The target was a crAss001_48 related protein from Limosilactobacillus, possibly a single domain of it.

Target sequence: MADTLNELNEKLRSGNYHLIKEDYALHDDVEEYVFHLQREDLGSRLLKLQAEKMRLQNEANRLHAFLITSECNMLSQEEQYLLGHQWNVMNDYLNTLKKRIKLIKEKLQ

Starting minibinder, 79 residues: MERPSISLLDGLEDFAANAVRNIDDDNVDPYGEHASSLIARLKASGEDPEKVEKLEREFRRVMREAERNRERARERARR

Backbone model:
């Protein structure tokens, strides 16, 4: 029925499924198309985001540890600014990852 | 053609804006440590002390609010 085709189209457009296999066959003037869709695994996506956040946090921690040293204070003002700005950008990214993780956790509840 | 360099004061402005949007109960200490270091460097330089003092006051307000929020979160975690 038209409802089945509409449902397939909605799933393909939503971004919540991806095509993993497609098959075609011809049977006595009947064309058969088979689409294998895999639902996005929210648990797997959550784990990937948590790992990304952890790696970024580790790098931000290392930069922070340098920013508060006397060695950093000996750099030019421009260099100090750029490193501080880099840390600020990393924190913006971390905050965004935190919010994305929260949204996925809410969907899993 | 003047204004070629970025100053440490520009860094404090950038940092203060970042703190307002990103500081949370799980990152209060790193922000406090960086702020203390940066403000101390700026005060030692003597550059634009009125602006440094204004930014220091703004940042201290943000830090007090963040510290209160962290204390509330710790109390709730005890259940």
């Amino acid at each position: 029925m038209a409802d089945t085709l509409n449902e397939l189209n909605e799933k393909l457009r939503s971004g919540n499924y991806h095509l993993i296999k497609e098959d075609y066959a011809l049977h006595d003037d009947v064309e058969e198309y088979v689409f294998h869709l895999q639902r996005e695994d929210l648990g797997s996506r959550l784990l990937k985001l948590q790992a990304e956040k952890m790696r970024l946090q580790n790098e931000a921690n290392r930069l922070h540890a340098f920013l508060i040293t006397s060695e950093c204070n000996m750099l030019s003002q421009e260099e100090q600014y750029l490193l501080g700005h880099q840390w600020n950008v990393m924190n913006d990214y971390l905050n965004t990852l935190k919010k994305r993780i929260k949204l996925i956790k809410e969907k899993l509840q | 053609m003047e204004r070629p360099s970025i100053s440490l004061l520009d860094g404090l402005e950038d940092f203060a804006a970042n703190a307002v949007r990103n500081i949370d109960d799980d990152n209060v200490d790193p922000y406090g440590e960086h702020a203390s270091s940066l403000i101390a460097r700026l005060k030692a330089s003597g550059e634009d002390p009125e602006k440094v003092e204004k930014l220091e006051r703004e940042f201290r307000r943000v830090m007090r609010e963040a510290e209160r929020n962290r204390e509330r979160a710790r109390e709730r975690a005890r259940r």

The site was a mostly helical surface running from target H64 to K98. It offered nonpolar side chains at L67, I68, Y81 and W87, polar ones such as Q77, Q80, N88 and N91, and charges at D92 and K98. The binder met it with helices 1 and 2 and nearby loops. No affinity was measured here; all structures and outcomes are predictions. Below, target residues are labelled as such, and all others belong to the binder.

Given I6V+S7G+R21D, candidate 1 was expected to bind far more weakly than the starting design, the current lead. Loop residue I6 had rested against target Y81, S7 had only grazed the surface, and R21 in helix 1 had formed a salt bridge with target D92. Aspartate at 21 might repel that carboxylate, but no reliable pose emerged to show it.

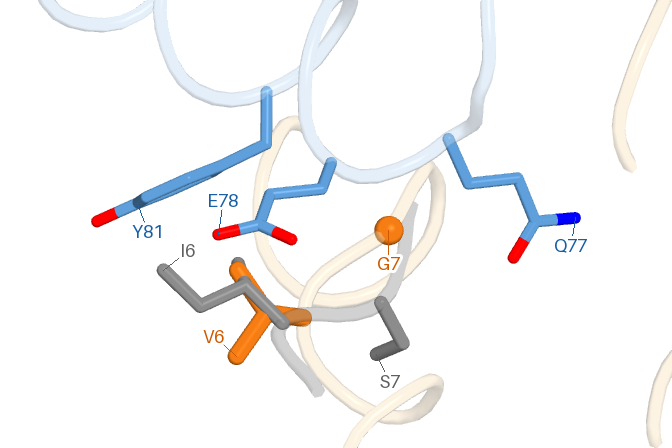
I6V and S7G near target Q77, E78 and Y81, with old side chains in gray, new ones in orange and target residues in blue. In every panel, a dashed line is a polar contact in that particular model; a bond that most other predictions lack is treated as absent in the text.

For candidate 2, L8M+N18S+R21P was predicted to reduce affinity greatly. These helix 1 positions had engaged target Q77, Q80, N88 and D92, and the variant could not be placed with confidence. Proline lacks the amide hydrogen that a helix needs, making R21P a plausible but unproven cause.

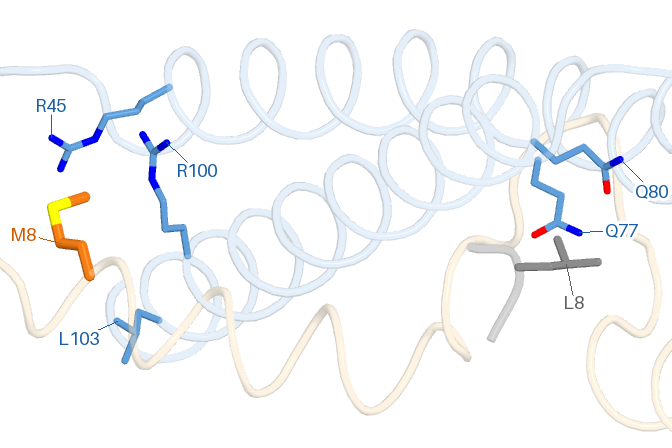
L8M, overlaid on the earlier pose, near target Q77 and Q80.

Where G11M was made, in candidate 3, modelled affinity fell. This helix 1 glycine had hardly reached target Y81, whereas methionine lay against target Q77, Q80 and Y81. However, L8 lost its packing with target Q80, and D10 with target Y81, suggesting that the added bulk displaced its neighbours.

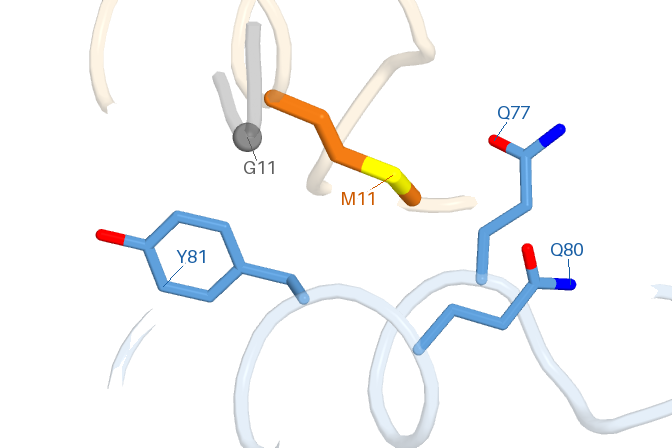
G11M beside target Q77, Q80 and Y81.

Following F15L+N18S+P30A, the complex of candidate 4 was predicted to be more stable. In helix 1, L15 still met target W87, and S18 hydrogen bonded to target N88 while giving up the asparagine's bond to target D92. In helix 2, A30 stayed against target H64 and W87, though without proline's backbone bond to the histidine. Smaller side chains may have seated the helices better, but this comparison could not divide the credit. All three were carried forward in the new lead.

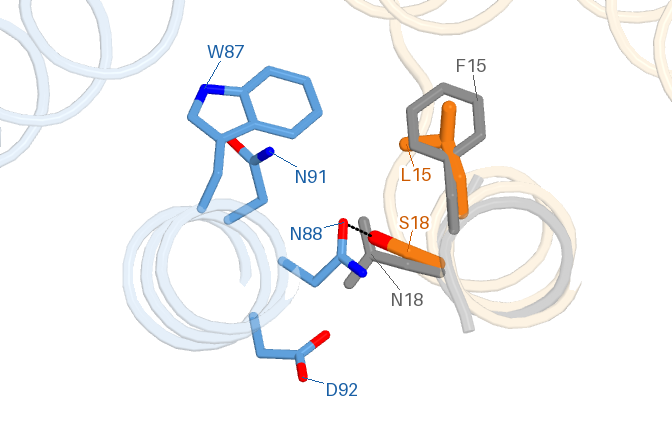
N18S and F15L with target W87, N88, N91 and D92.

Given G11M on this new background, candidate 5 was expected to roughly equal the current lead in binding. Methionine again covered target Q77, Q80 and Y81, while L8 lost its hold on the first two. One set of contacts apparently replaced another, and glycine was retained.

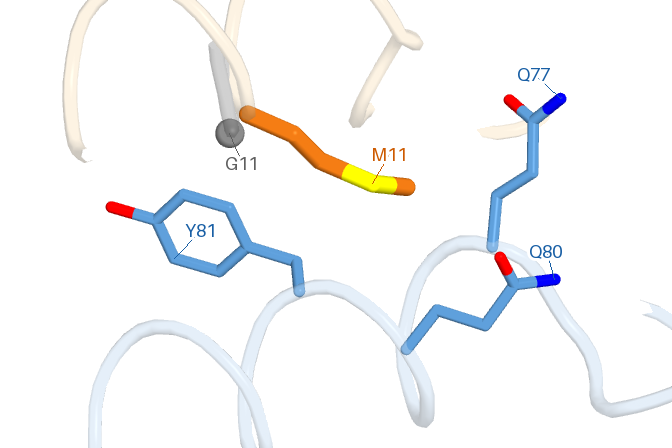
G11M among target Q77, Q80 and Y81.

For candidate 6, D24N+D26E+Y31K was computed to be strongly affinity-reducing. Both loop salt bridges to target K98 disappeared, with E26 pairing with target K53 instead. In helix 2, K31 still lay against target W87 and N91 but lacked tyrosine's hydrogen bond to the latter. Either the loop changes or the lost aromatic side chain could have been responsible.

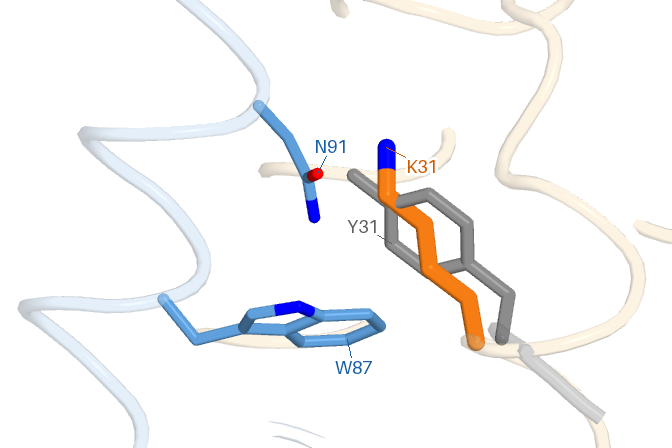
Y31K next to target W87 and N91.

Where L8E+R21H+H34N was introduced, in candidate 7, predicted affinity dropped steeply and no dependable pose remained. H34 in helix 2 had only brushed the target, while R21 had paired with target D92 and L8 had packed against target Q77 and Q80. Putting a charge in leucine's place may have been costly, though it was not tested alone.

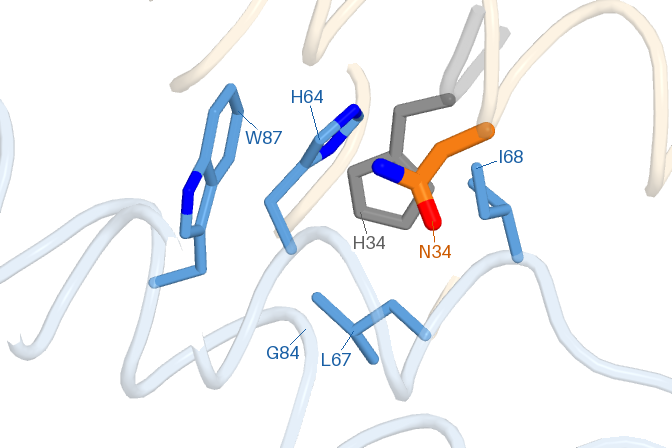
H34N, overlaid on the earlier pose, near target H64, L67, I68, G84 and W87.

Following I6E+D14E+R21K, the modelled complex of candidate 8 was about as stable as that of the current lead, which stayed in place. E6 lost isoleucine's contact with target Y81, but E14 in helix 1 kept its hydrogen bond there and added one to target H85. K21 preserved the salt bridge to target D92. The changes were perhaps individually small or offset each other.

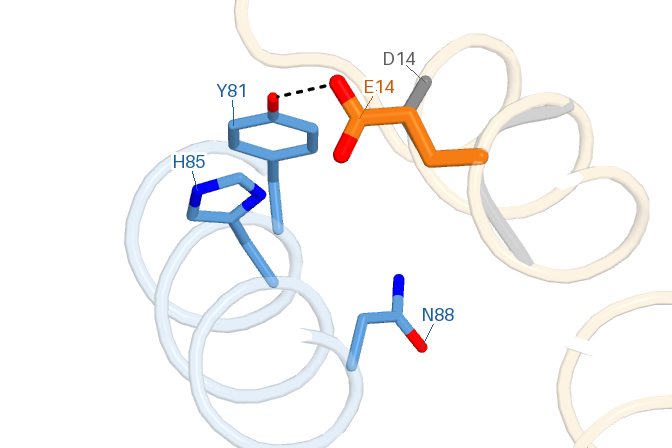
D14E with target Y81, H85 and N88.

Given R41K, candidate 9 was expected to bind about as well as the current lead and was not adopted. From helix 2, arginine had bonded to the backbone of target L67 and T69. Lysine bonded to target N73 instead and kept the link to target Q80, so either long cationic side chain seemed to suit this polar patch.

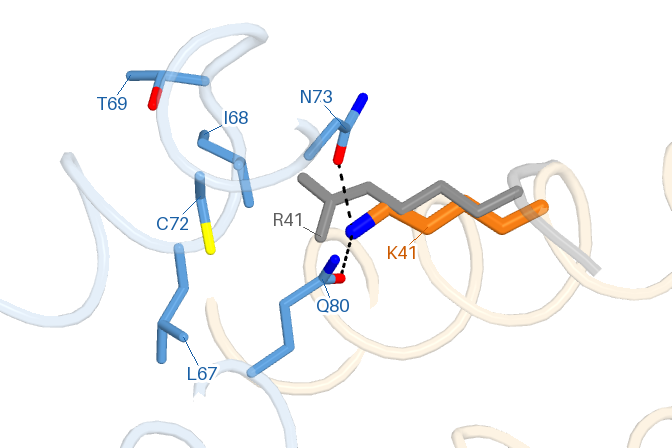
R41K near target L67, T69, N73 and Q80.

For candidate 10, L8A+D26N+H34F brought a large predicted loss of affinity. It shortened the leucine that met target Q77 and Q80, removed a charge facing target K98, and put a nonpolar ring at 34. Without a trustworthy pose, their separate effects could not be read.

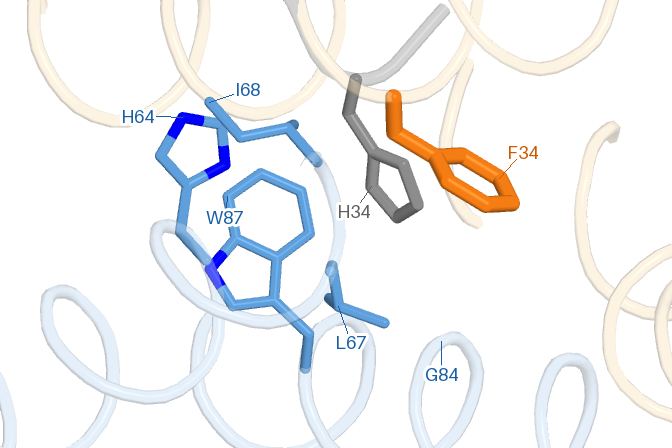
H34F, overlaid on the earlier pose, near target H64, L67, I68, G84 and W87.

Where A30P restored the original proline, in candidate 11, computed affinity declined. Alanine had sat against target H64 and W87, but proline made no lasting contact. The pose shifted, and the hydrogen bonds from L8 to target Q77 and from D14 to target Y81 were lost. This single reversion showed a predicted benefit from alanine in this background, perhaps because proline's rigid ring altered how helix 2 sat.

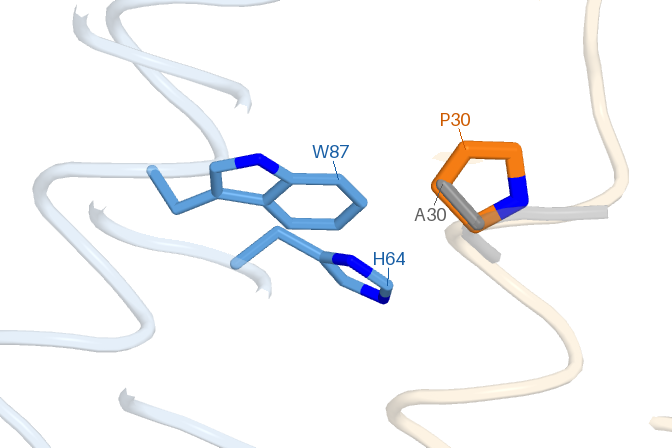
A30P beside target H64 and W87.

Following L8E+R21K+A30E, the complex of candidate 12 was predicted to be far less stable. The binder took a different pose, with E8 just skimming target N73, K21 lacking a steady partner, and E30 against target N61. Since K21 had been tolerated in candidate 8, the acids at two packing positions were the likelier cause.

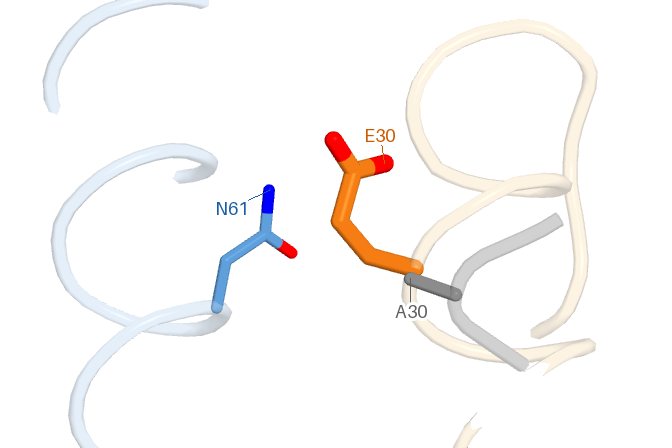
A30E near target N61, with the old binder overlaid on the new pose.

Given L15Q+S18K+R21M, candidate 13 was expected to fall far short of the current lead in binding. The replaced residues had met target W87, N88 and D92, respectively. A polar amide beside the tryptophan or a long lysine in serine's place might have fitted poorly, but there was no credible pose to inspect.

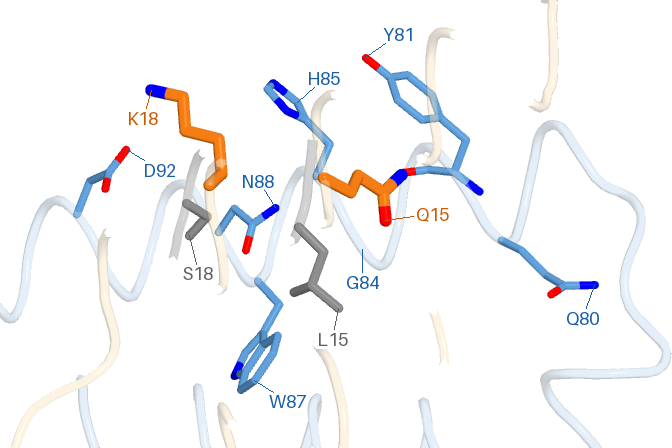
L15Q and S18K near target G84, W87, N88 and D92.

For candidate 14, I6P+L15F+P49E was modelled as affinity-reducing. P6 touched target E78 as well as Y81, F15 still met target W87, and position 49 in helix 3 stayed out of steady contact. Elsewhere, D14 changed hydrogen-bond partners, and packing was lost between L8 and target Q80 and between S37 and target I68. The contacts singled out no one mutation.

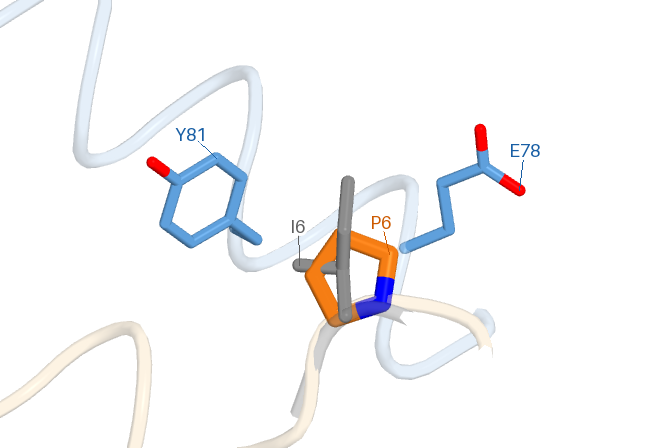
I6P beside target E78 and Y81.

Where D14N was made, in candidate 15, predicted affinity was essentially preserved and the current lead stood. Asparagine kept both the packing and the hydrogen bond with target Y81, suggesting that this position did not need a negative charge.

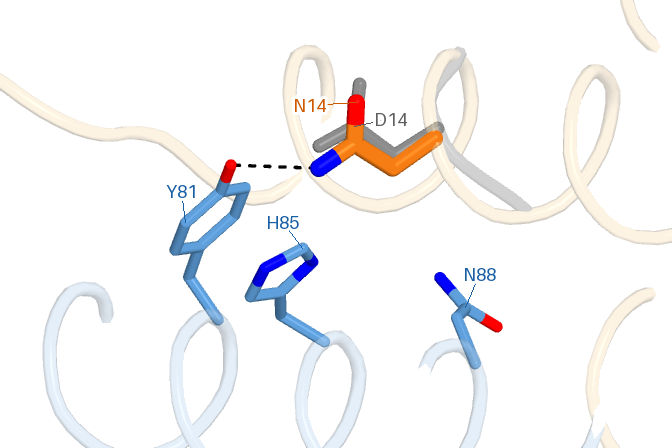
D14N with target Y81, H85 and N88.

Following R21A, the computed complex of candidate 16 was about equally stable, and arginine was retained. The salt bridge to target D92 vanished, and alanine scarcely reached target N95. Surface ion pairs compete with water and often contribute little. Losing this one was therefore unlikely, by itself, to explain the earlier large drops involving position 21.

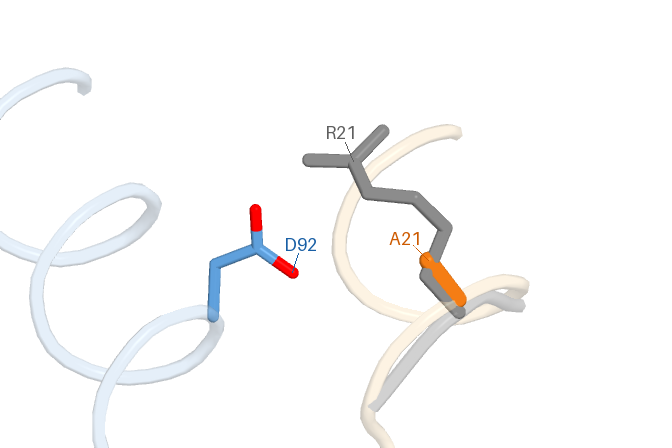
R21A opposite target D92.

Given H34Y, candidate 17 was expected to surpass the current lead in binding. Where histidine had made only glancing contact, tyrosine packed against target L67, I68, G84 and W87. The larger ring probably filled the nonpolar hollow left by the glycine's lack of a side chain. A30 also gained a backbone hydrogen bond to target H64, while D26 lost its salt bridge to target K98. Phenylalanine might have packed similarly, but its companion mutations in candidate 10 left that unresolved. H34Y was kept.

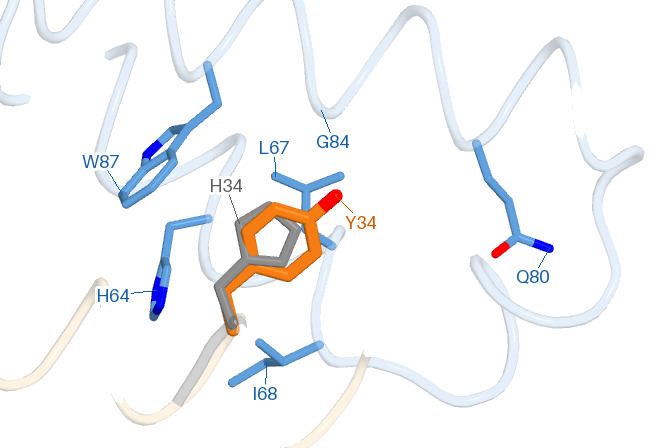
H34Y among target H64, L67, I68, Q80, G84 and W87.

Candidate 17 was the best design overall, carrying F15L+N18S+P30A+H34Y, and was predicted to bind far better than the start.

Final sequence: MERPSISLLDGLEDLAASAVRNIDDDNVDAYGEYASSLIARLKASGEDPEKVEKLEREFRRVMREAERNRERARERARR

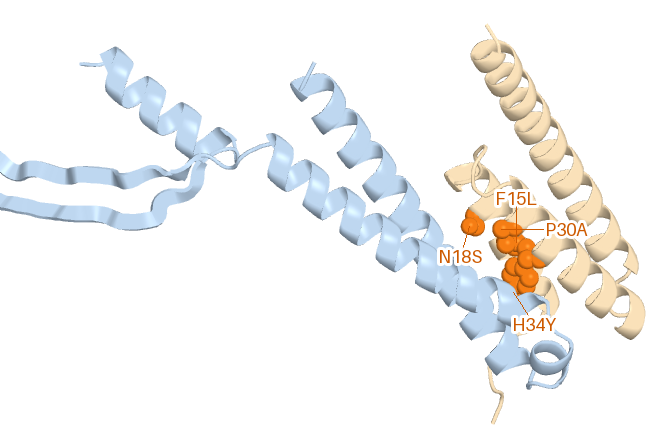
The whole final complex, with the target in pale blue, the binder in pale orange and the side chains from F15L+N18S+P30A+H34Y as orange spheres.

The predictions favored a binder that surrounded target W87 with L15, A30, Y31 and Y34. The clearest preferences were tyrosine over histidine at 34, reaching target L67, I68 and G84, and alanine over proline at 30. Leucine at 15 and a small hydrogen-bonding serine at 18 were supported only as part of a group. Around this core, L8 lay against target Q77 and Q80, N22 bonded to target D92 and N95, and D24 paired with target K98, though none of these was mutated alone. A polar partner for target Y81 sufficed at 14, arginine or lysine served at 41, and the salt bridge at 21 was dispensable.

The predictions gave no reason to replace G11 with methionine. They disfavored combinations that charged or shortened L8, put proline at 21, placed polar or charged side chains at 15 or 30, or gave up Y31 together with the loop aspartates.